# Changes to a minibinder against a Halomonas DUF3617 family protein

Target, a DUF3617 family protein from Halomonas: MSRKTVLEVAAIMAMMGMAPVGWASGIPEQFLGFWEKQESCSKALTFGMPDTGLIIREASIMGYEQPCDLKTILASGETTLHATFSCHFPDGSEDIDYQFEKSTQGKLQYHTEGFDSDPLVRCES

Starting binder, 79 residues: MTLEEVAERLAEEVTKQVEKMLKSAPISDDTHEMLFMIYAIKFFKDYEKENPGALNEEDKEKVAKMAFAKAFEKFLKSQ

Here is the predicted structure of the unmutated complex.
Amino acid sequence: MSRKTVLEVAAIMAMMGMAPVGWASGIPEQFLGFWEKQESCSKALTFGMPDTGLIIREASIMGYEQPCDLKTILASGETTLHATFSCHFPDGSEDIDYQFEKSTQGKLQYHTEGFDSDPLVRCES
Amino acid sequence: MTLEEVAERLAEEVTKQVEKMLKSAPISDDTHEMLFMIYAIKFFKDYEKENPGALNEEDKEKVAKMAFAKAFEKFLKSQ
Repeated sequence: MSRKTVLEVAAIMAMMGMAPVGWASGIPEQFLGFWEKQESCSKALTFGMPDTGLIIREASIMGYEQPCDLKTILASGETTLHATFSCHFPDGSEDIDYQFEKSTQGKLQYHTEGFDSDPLVRCES
Repeated sequence: MTLEEVAERLAEEVTKQVEKMLKSAPISDDTHEMLFMIYAIKFFKDYEKENPGALNEEDKEKVAKMAFAKAFEKFLKSQ
């Protein structure tokens, strides 16, 4: 199967609003950004590292001193995302599930086992 | 020790740690750079704790930046 044929099929399915589960998309654009509590944005941006928030990229996230690579998208909606990340520690990597949700006001919260974030805003870069 | 000798020693520790992590799991290119930065900062903080007062304020940022640059350069050359 040629790369061109795969791209053409993918484009047609996307135009019809049909995408198979686990299809080669990264984290959707509405979740991308440098997310932090509003009062902490200036310091976090200057430091280049979130405190209780996250930097979310298409295929990775970074918490405070905790980089992770996207492994699997388990469920995806317009305001929610459930995904597994391979998070990298000094002694090895661990799979951690993240659940993201966006409010109607555009704030982000994330949830992991043992931690629920405050509502976060997208900090201006 | 000179600032360069401190930075080189830290860079060796950073390189060792990051290379160990790269061998244990697949890590993306974006995350590679983050790891070097994270561990340069962490090991520099350890150096400061073990050597209180060894560096004045002007030299602290310089040493940390040198350690990161040295470690990342060694990684790029090893590709």

The site on the target comprised strand residues, including I55, R57, M62, P67, D69 and H88, with F47 in a helix and G48, M49, E65 and P90 in loops. The starting binder met it through helix 1, helix 2 and the loop between them. All structures and binding differences reported here were computed, not measured. Each mutant was made from and compared with the reference, the best design up to that point.

1. S28Q, in the binder's loop, was predicted to bind much worse. Serine had hydrogen-bonded to target D69 through both backbone and side chain, whereas the mutant could not be placed reliably on the target. Glutamine may have been unable to reproduce that close pairing.

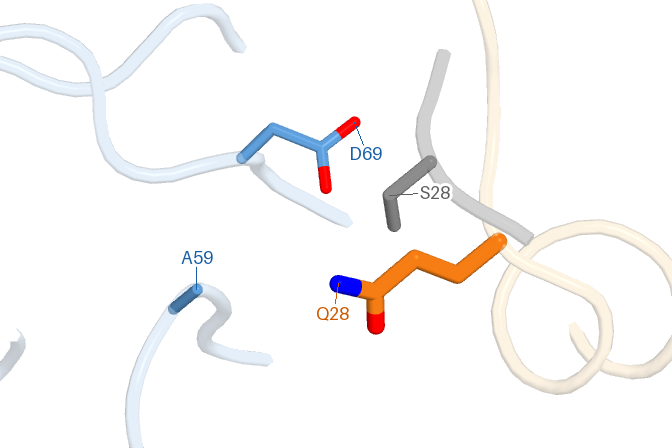
S28Q overlaid on the earlier pose near target A59 and D69, with the old side chain gray, the new one orange and target residues blue. Only one of the repeated predictions is pictured each time, with dashes for its possible hydrogen bonds; only those that persist from model to model count as bonds in the text.

2. M37R, in helix 2, was predicted to strengthen binding. Methionine had made no consistent contact, but arginine reached target G48 and hydrogen-bonded to its backbone, while binder E33 gained a salt bridge with target R57. These gains apparently outweighed placing a second positive charge near R57. The mutant became the reference.

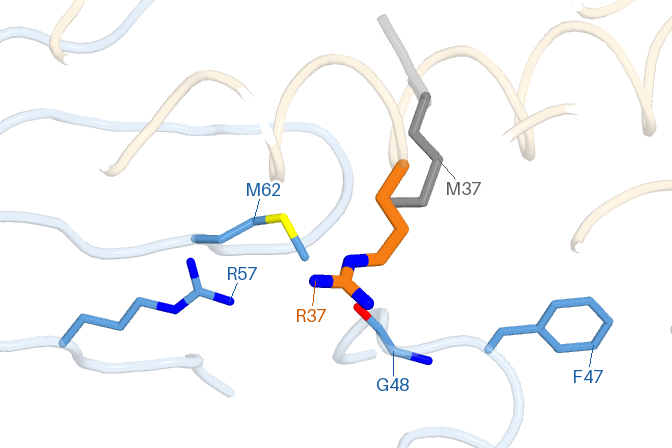
M37R with target F47, G48, R57 and M62.

3. I38M, one turn further along helix 2, was expected to reduce affinity. Both side chains lay against target M49, M62, E65 and P67, but binder R37 lost its hydrogen bond to target G48. The branched, less flexible isoleucine may have held the helix in a better position.

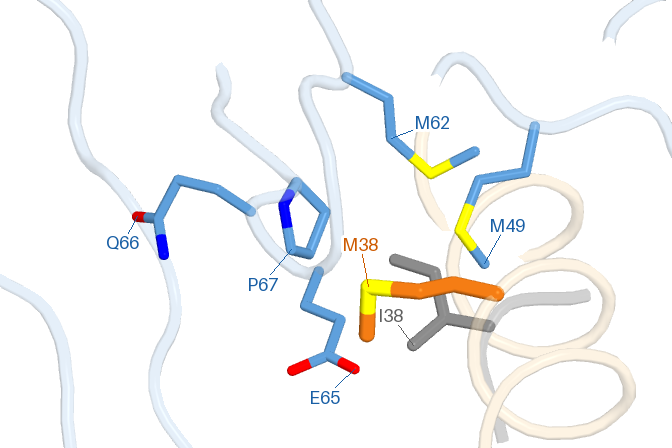
I38M with target M49, M62, E65 and P67.

4. With E33M, in helix 2, predicted binding was weaker. Glutamate's salt bridge to target R57 disappeared, and methionine found no lasting partner. Hydrogen bonds gained elsewhere did not appear to compensate, suggesting that an acid suited this spot beside the target's arginine.

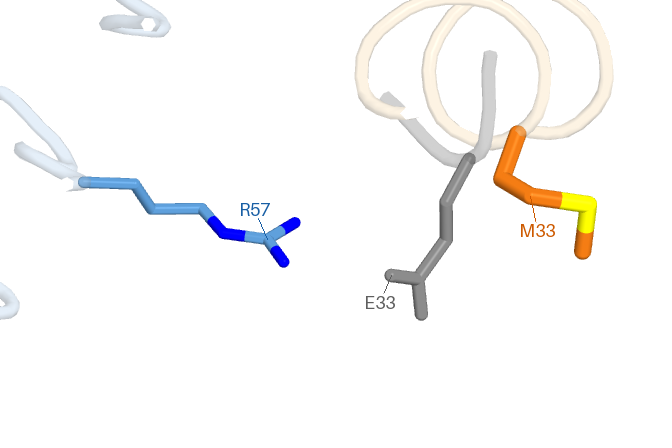
E33M with target R57.

5. T31Y, early in helix 2, was predicted to weaken binding greatly. Threonine had rested on target P67 and hydrogen-bonded to D69, and with tyrosine the binder's placement became uncertain. The ring was probably too bulky for a position so close to the target strand.

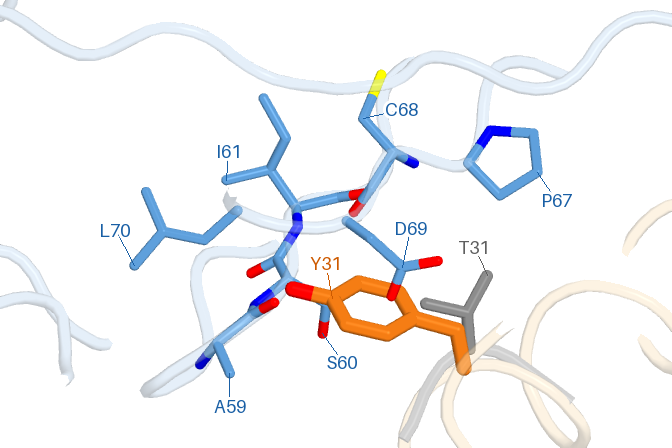
T31Y overlaid on the earlier pose near target P67, C68 and D69.

6. The combination of I27Q in the loop and D30A in helix 2 was predicted to bind far more weakly. Binder I27 had lain against target H88, and the backbone of binder D30 had hydrogen-bonded to target R57. No dependable pose emerged, and the effects of the two changes could not be separated.

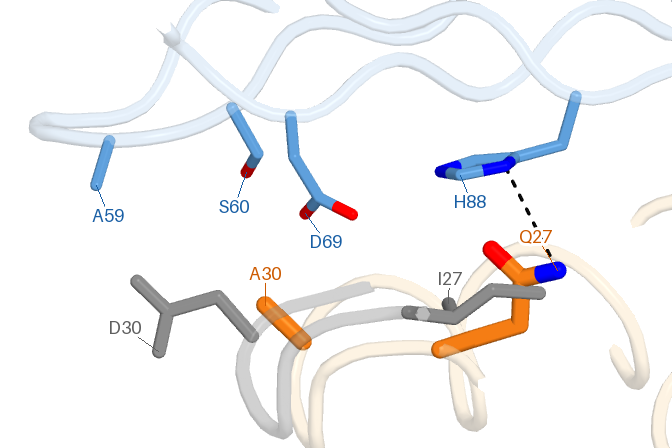
I27Q and D30A with target A59, S60, D69 and H88.

7. M34F, in helix 2, was expected to enhance affinity. Like methionine, phenylalanine contacted target R57, S60, I61 and M62, but it reached I55 in place of P67. Binder E61 also came to rest on target T46. A broad, rigid ring plausibly covered this largely nonpolar strand surface better than a flexible chain. The reference now carried M37R and M34F.

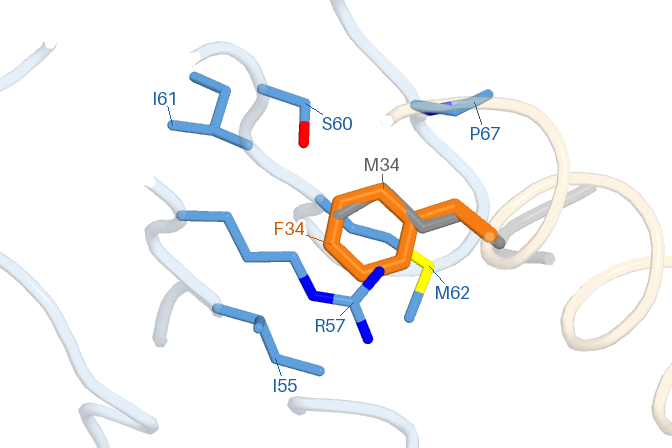
M34F with target I55, R57, S60, I61, M62 and P67.

8. Predicted binding was much weaker for T31I with E33K, both in helix 2. The original residues had supplied a hydrogen bond to target D69 and a salt bridge to target R57, and the model found no convincing arrangement without them. Isoleucine lacks the hydroxyl and lysine could repel R57, so either change might have been responsible.

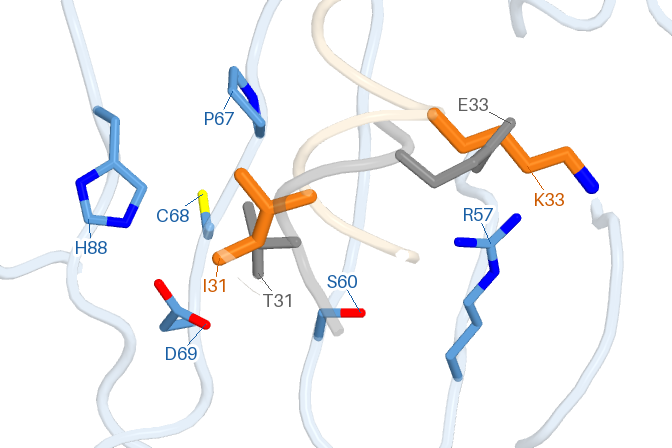
T31I and E33K overlaid on the earlier pose near target R57, P67 and D69.

9. S28K in the loop, together with K45F in helix 2, was predicted to bind worse. K28 kept the backbone hydrogen bond to target D69, but its side chain bonded to the backbone of target L70 instead. F45 settled against target F47, where lysine had only grazed target Y64. Losing serine's side-chain bond to D69 would agree with the S28Q result, although neither change was tested alone.

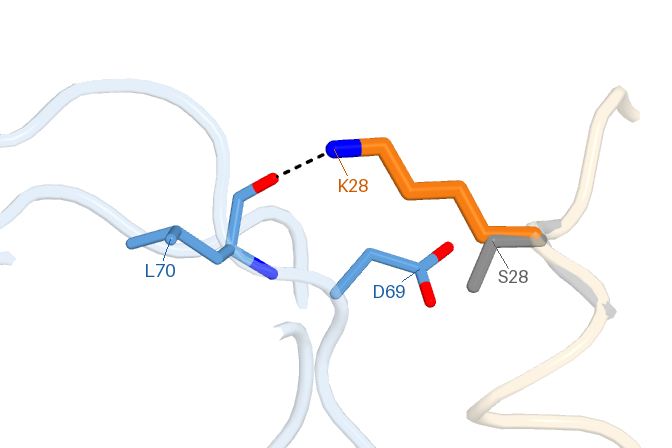
S28K with target D69 and L70.

10. F34Y was predicted to weaken binding. Tyrosine hydrogen-bonded to the backbone of target G63 and lay against M49 and M62, leaving I55, R57, S60 and I61 behind. Binder E33 and R37 also lost their bonds to target R57 and G48. The hydroxyl seems to have drawn the ring away from its seat, gaining one polar interaction at the expense of others.

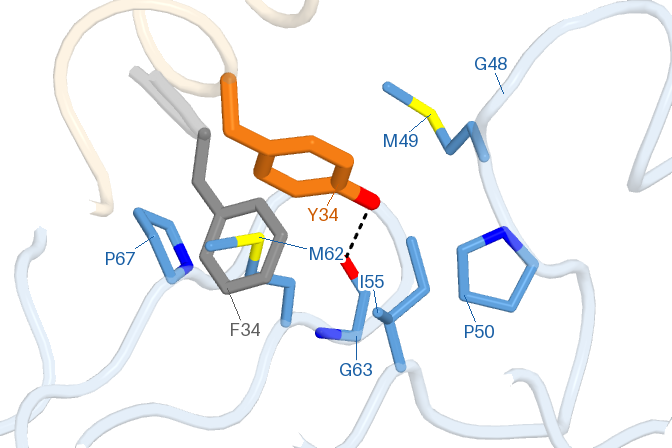
F34Y with target M49, I55, M62 and G63.

11. The loop mutant I27P was predicted to bind more weakly. Proline still touched target H88, as isoleucine had, but binder M21 no longer did. Proline's constrained backbone may have altered the loop, though the contacts gave no clear explanation.

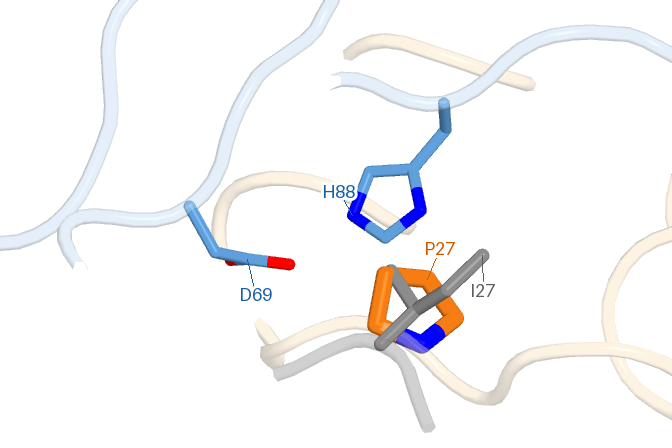
I27P with target D69 and H88.

12. E61S, in binder helix 3, left predicted binding essentially unchanged. Glutamate had leaned on target T46, whereas serine only brushed T46 and F47. This peripheral contact seemed to contribute little, and the change was not kept.

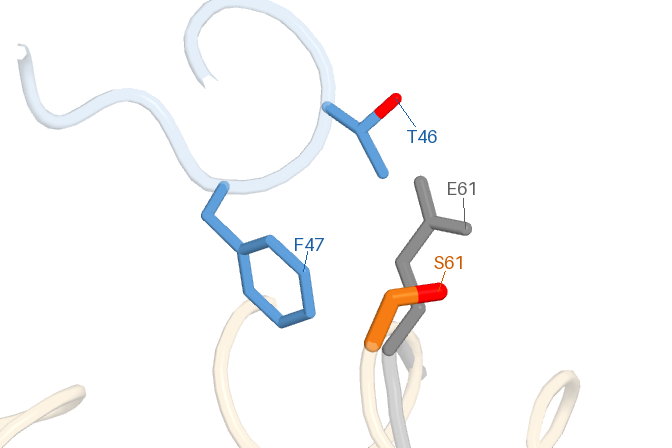
E61S with target T46 and F47.

13. Pairing E33D with R37E was expected to reduce affinity sharply. Aspartate preserved the salt bridge to target R57. E37 stayed against target G48 but lost the hydrogen bond, since a carboxylate cannot donate one to a backbone carbonyl. That loss was the likelier cause, although the changes were not separated, and removing the positive charge near R57 brought no apparent rescue.

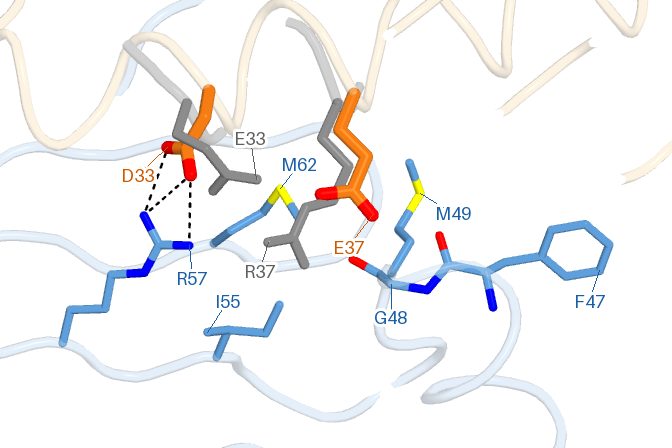
E33D and R37E with target G48, M49 and R57.

14. I38E was predicted to bind much worse. Isoleucine had sat among target M49, M62, E65 and P67, and the mutant had no trustworthy pose. Burying a carboxylate in this mostly hydrophobic patch, beside another acid, was probably unfavorable.

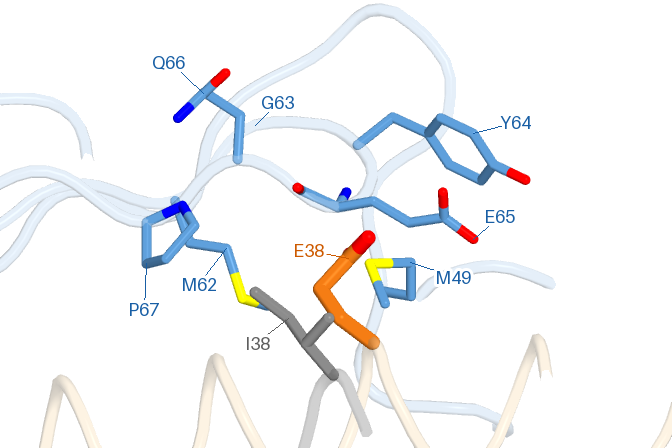
I38E overlaid on the earlier pose near target M49, M62, E65 and P67.

15. For R37P, predicted binding was far weaker. Arginine's hydrogen bond to target G48 gave way to glancing contact with F47, G48 and M49. Proline offers no hydrogen-bond donor and may also have distorted helix 2, which carried most of the interface.

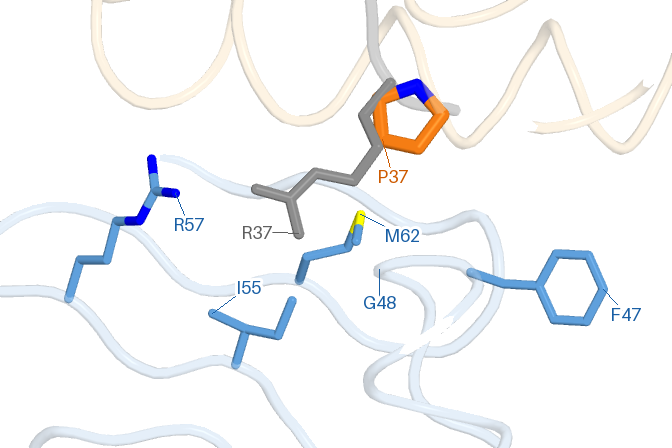
R37P with target F47, G48 and R57.

16. F34V was expected to reduce affinity. In place of the ring's broad contact, valine only skimmed target R57, M62 and P67. The binder shifted, and its D30, E33 and R37 lost their bonds to target S60, R57 and G48, respectively. Valine was presumably too small to anchor the helix.

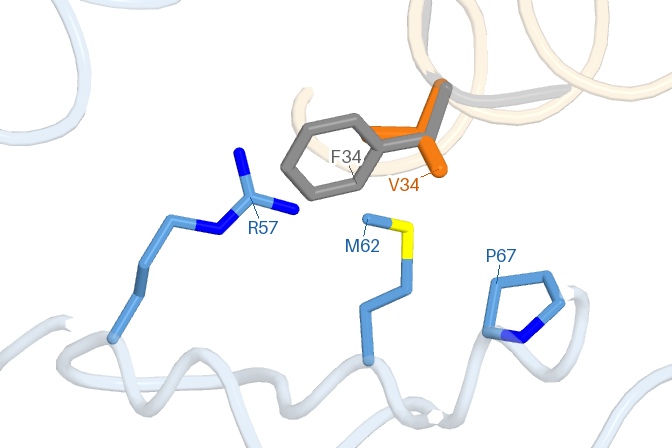
F34V with target R57, M62 and P67, the old binder overlaid on the new pose.

17. K42M, in helix 2, was predicted to bind about as well as the reference. Methionine remained against target E65 but could not form lysine's salt bridge, which suggested that this ion pair was dispensable. The reference kept its lysine.

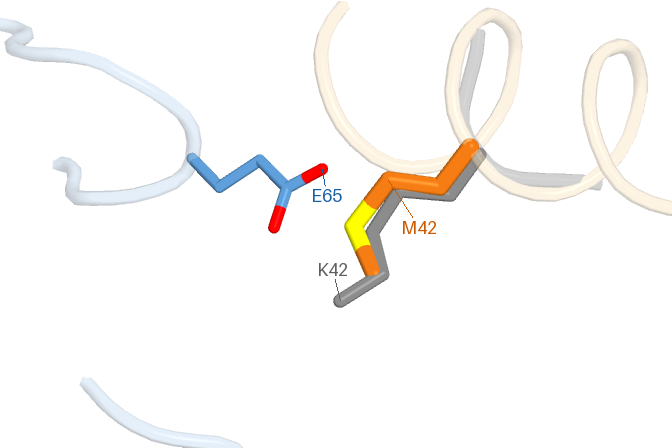
K42M with target E65.

18. T15S in helix 1, combined with I41Q in helix 2, was predicted to bind more tightly. Neither residue at position 15 made persistent contact. Isoleucine had rested on target M49, whereas Q41 lay against target F47 and hydrogen-bonded to its backbone. Binder D30 also gained contact with target R57. The glutamine amide was the more plausible source of the gain, but it was not tested alone. Both changes entered the reference.

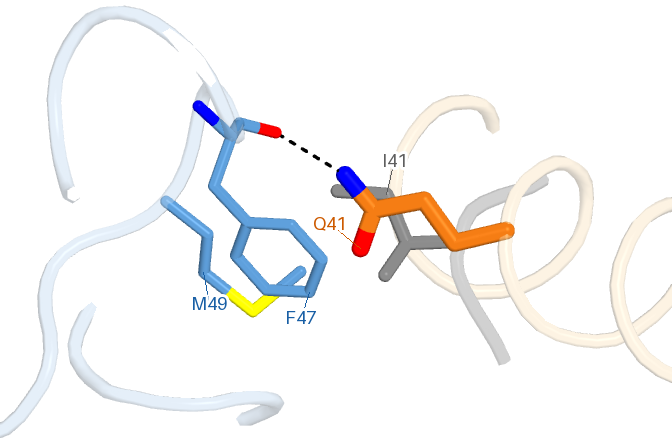
I41Q with target F47 and M49.

The best design overall therefore carried T15S, M34F, M37R and I41Q. It was predicted to bind much better than the starting binder, and its interface was modelled with confidence.

Final binder: MTLEEVAERLAEEVSKQVEKMLKSAPISDDTHEFLFRIYAQKFFKDYEKENPGALNEEDKEKVAKMAFAKAFEKFLKSQ

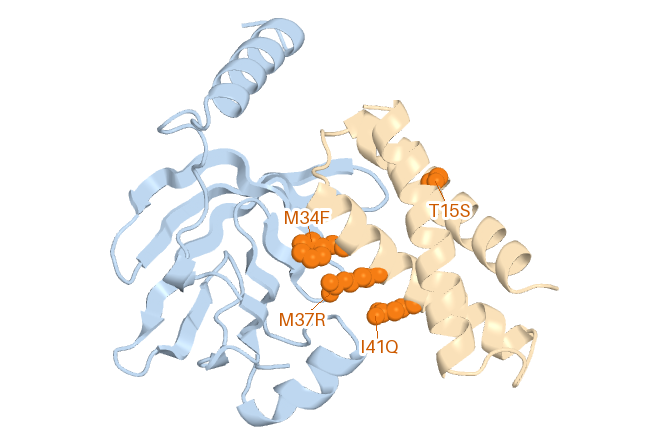
The final complex, with the target pale blue, the binder pale orange and side chains that differ from the start as orange spheres.

The predictions favored a hydrophobic core on binder helix 2, with phenylalanine at position 34 across target I55, R57, I61 and M62, and isoleucine at 38 among target M49, M62 and P67. On one side, they favored the small hydroxyl residues S28 and T31, paired with target D69, and an acid at 33 facing target R57. On the other, they favored long hydrogen-bond donors reaching the target backbone: arginine at 37 for G48 and, less certainly, glutamine at 41 for F47. Binder positions 42 and 61 tolerated the substitutions tried. The predictions disfavored glutamine at 28, a bulky ring at 31, loss of the acid at 33, tyrosine or valine at 34, methionine and especially glutamate at 38, and proline at 27 or 37.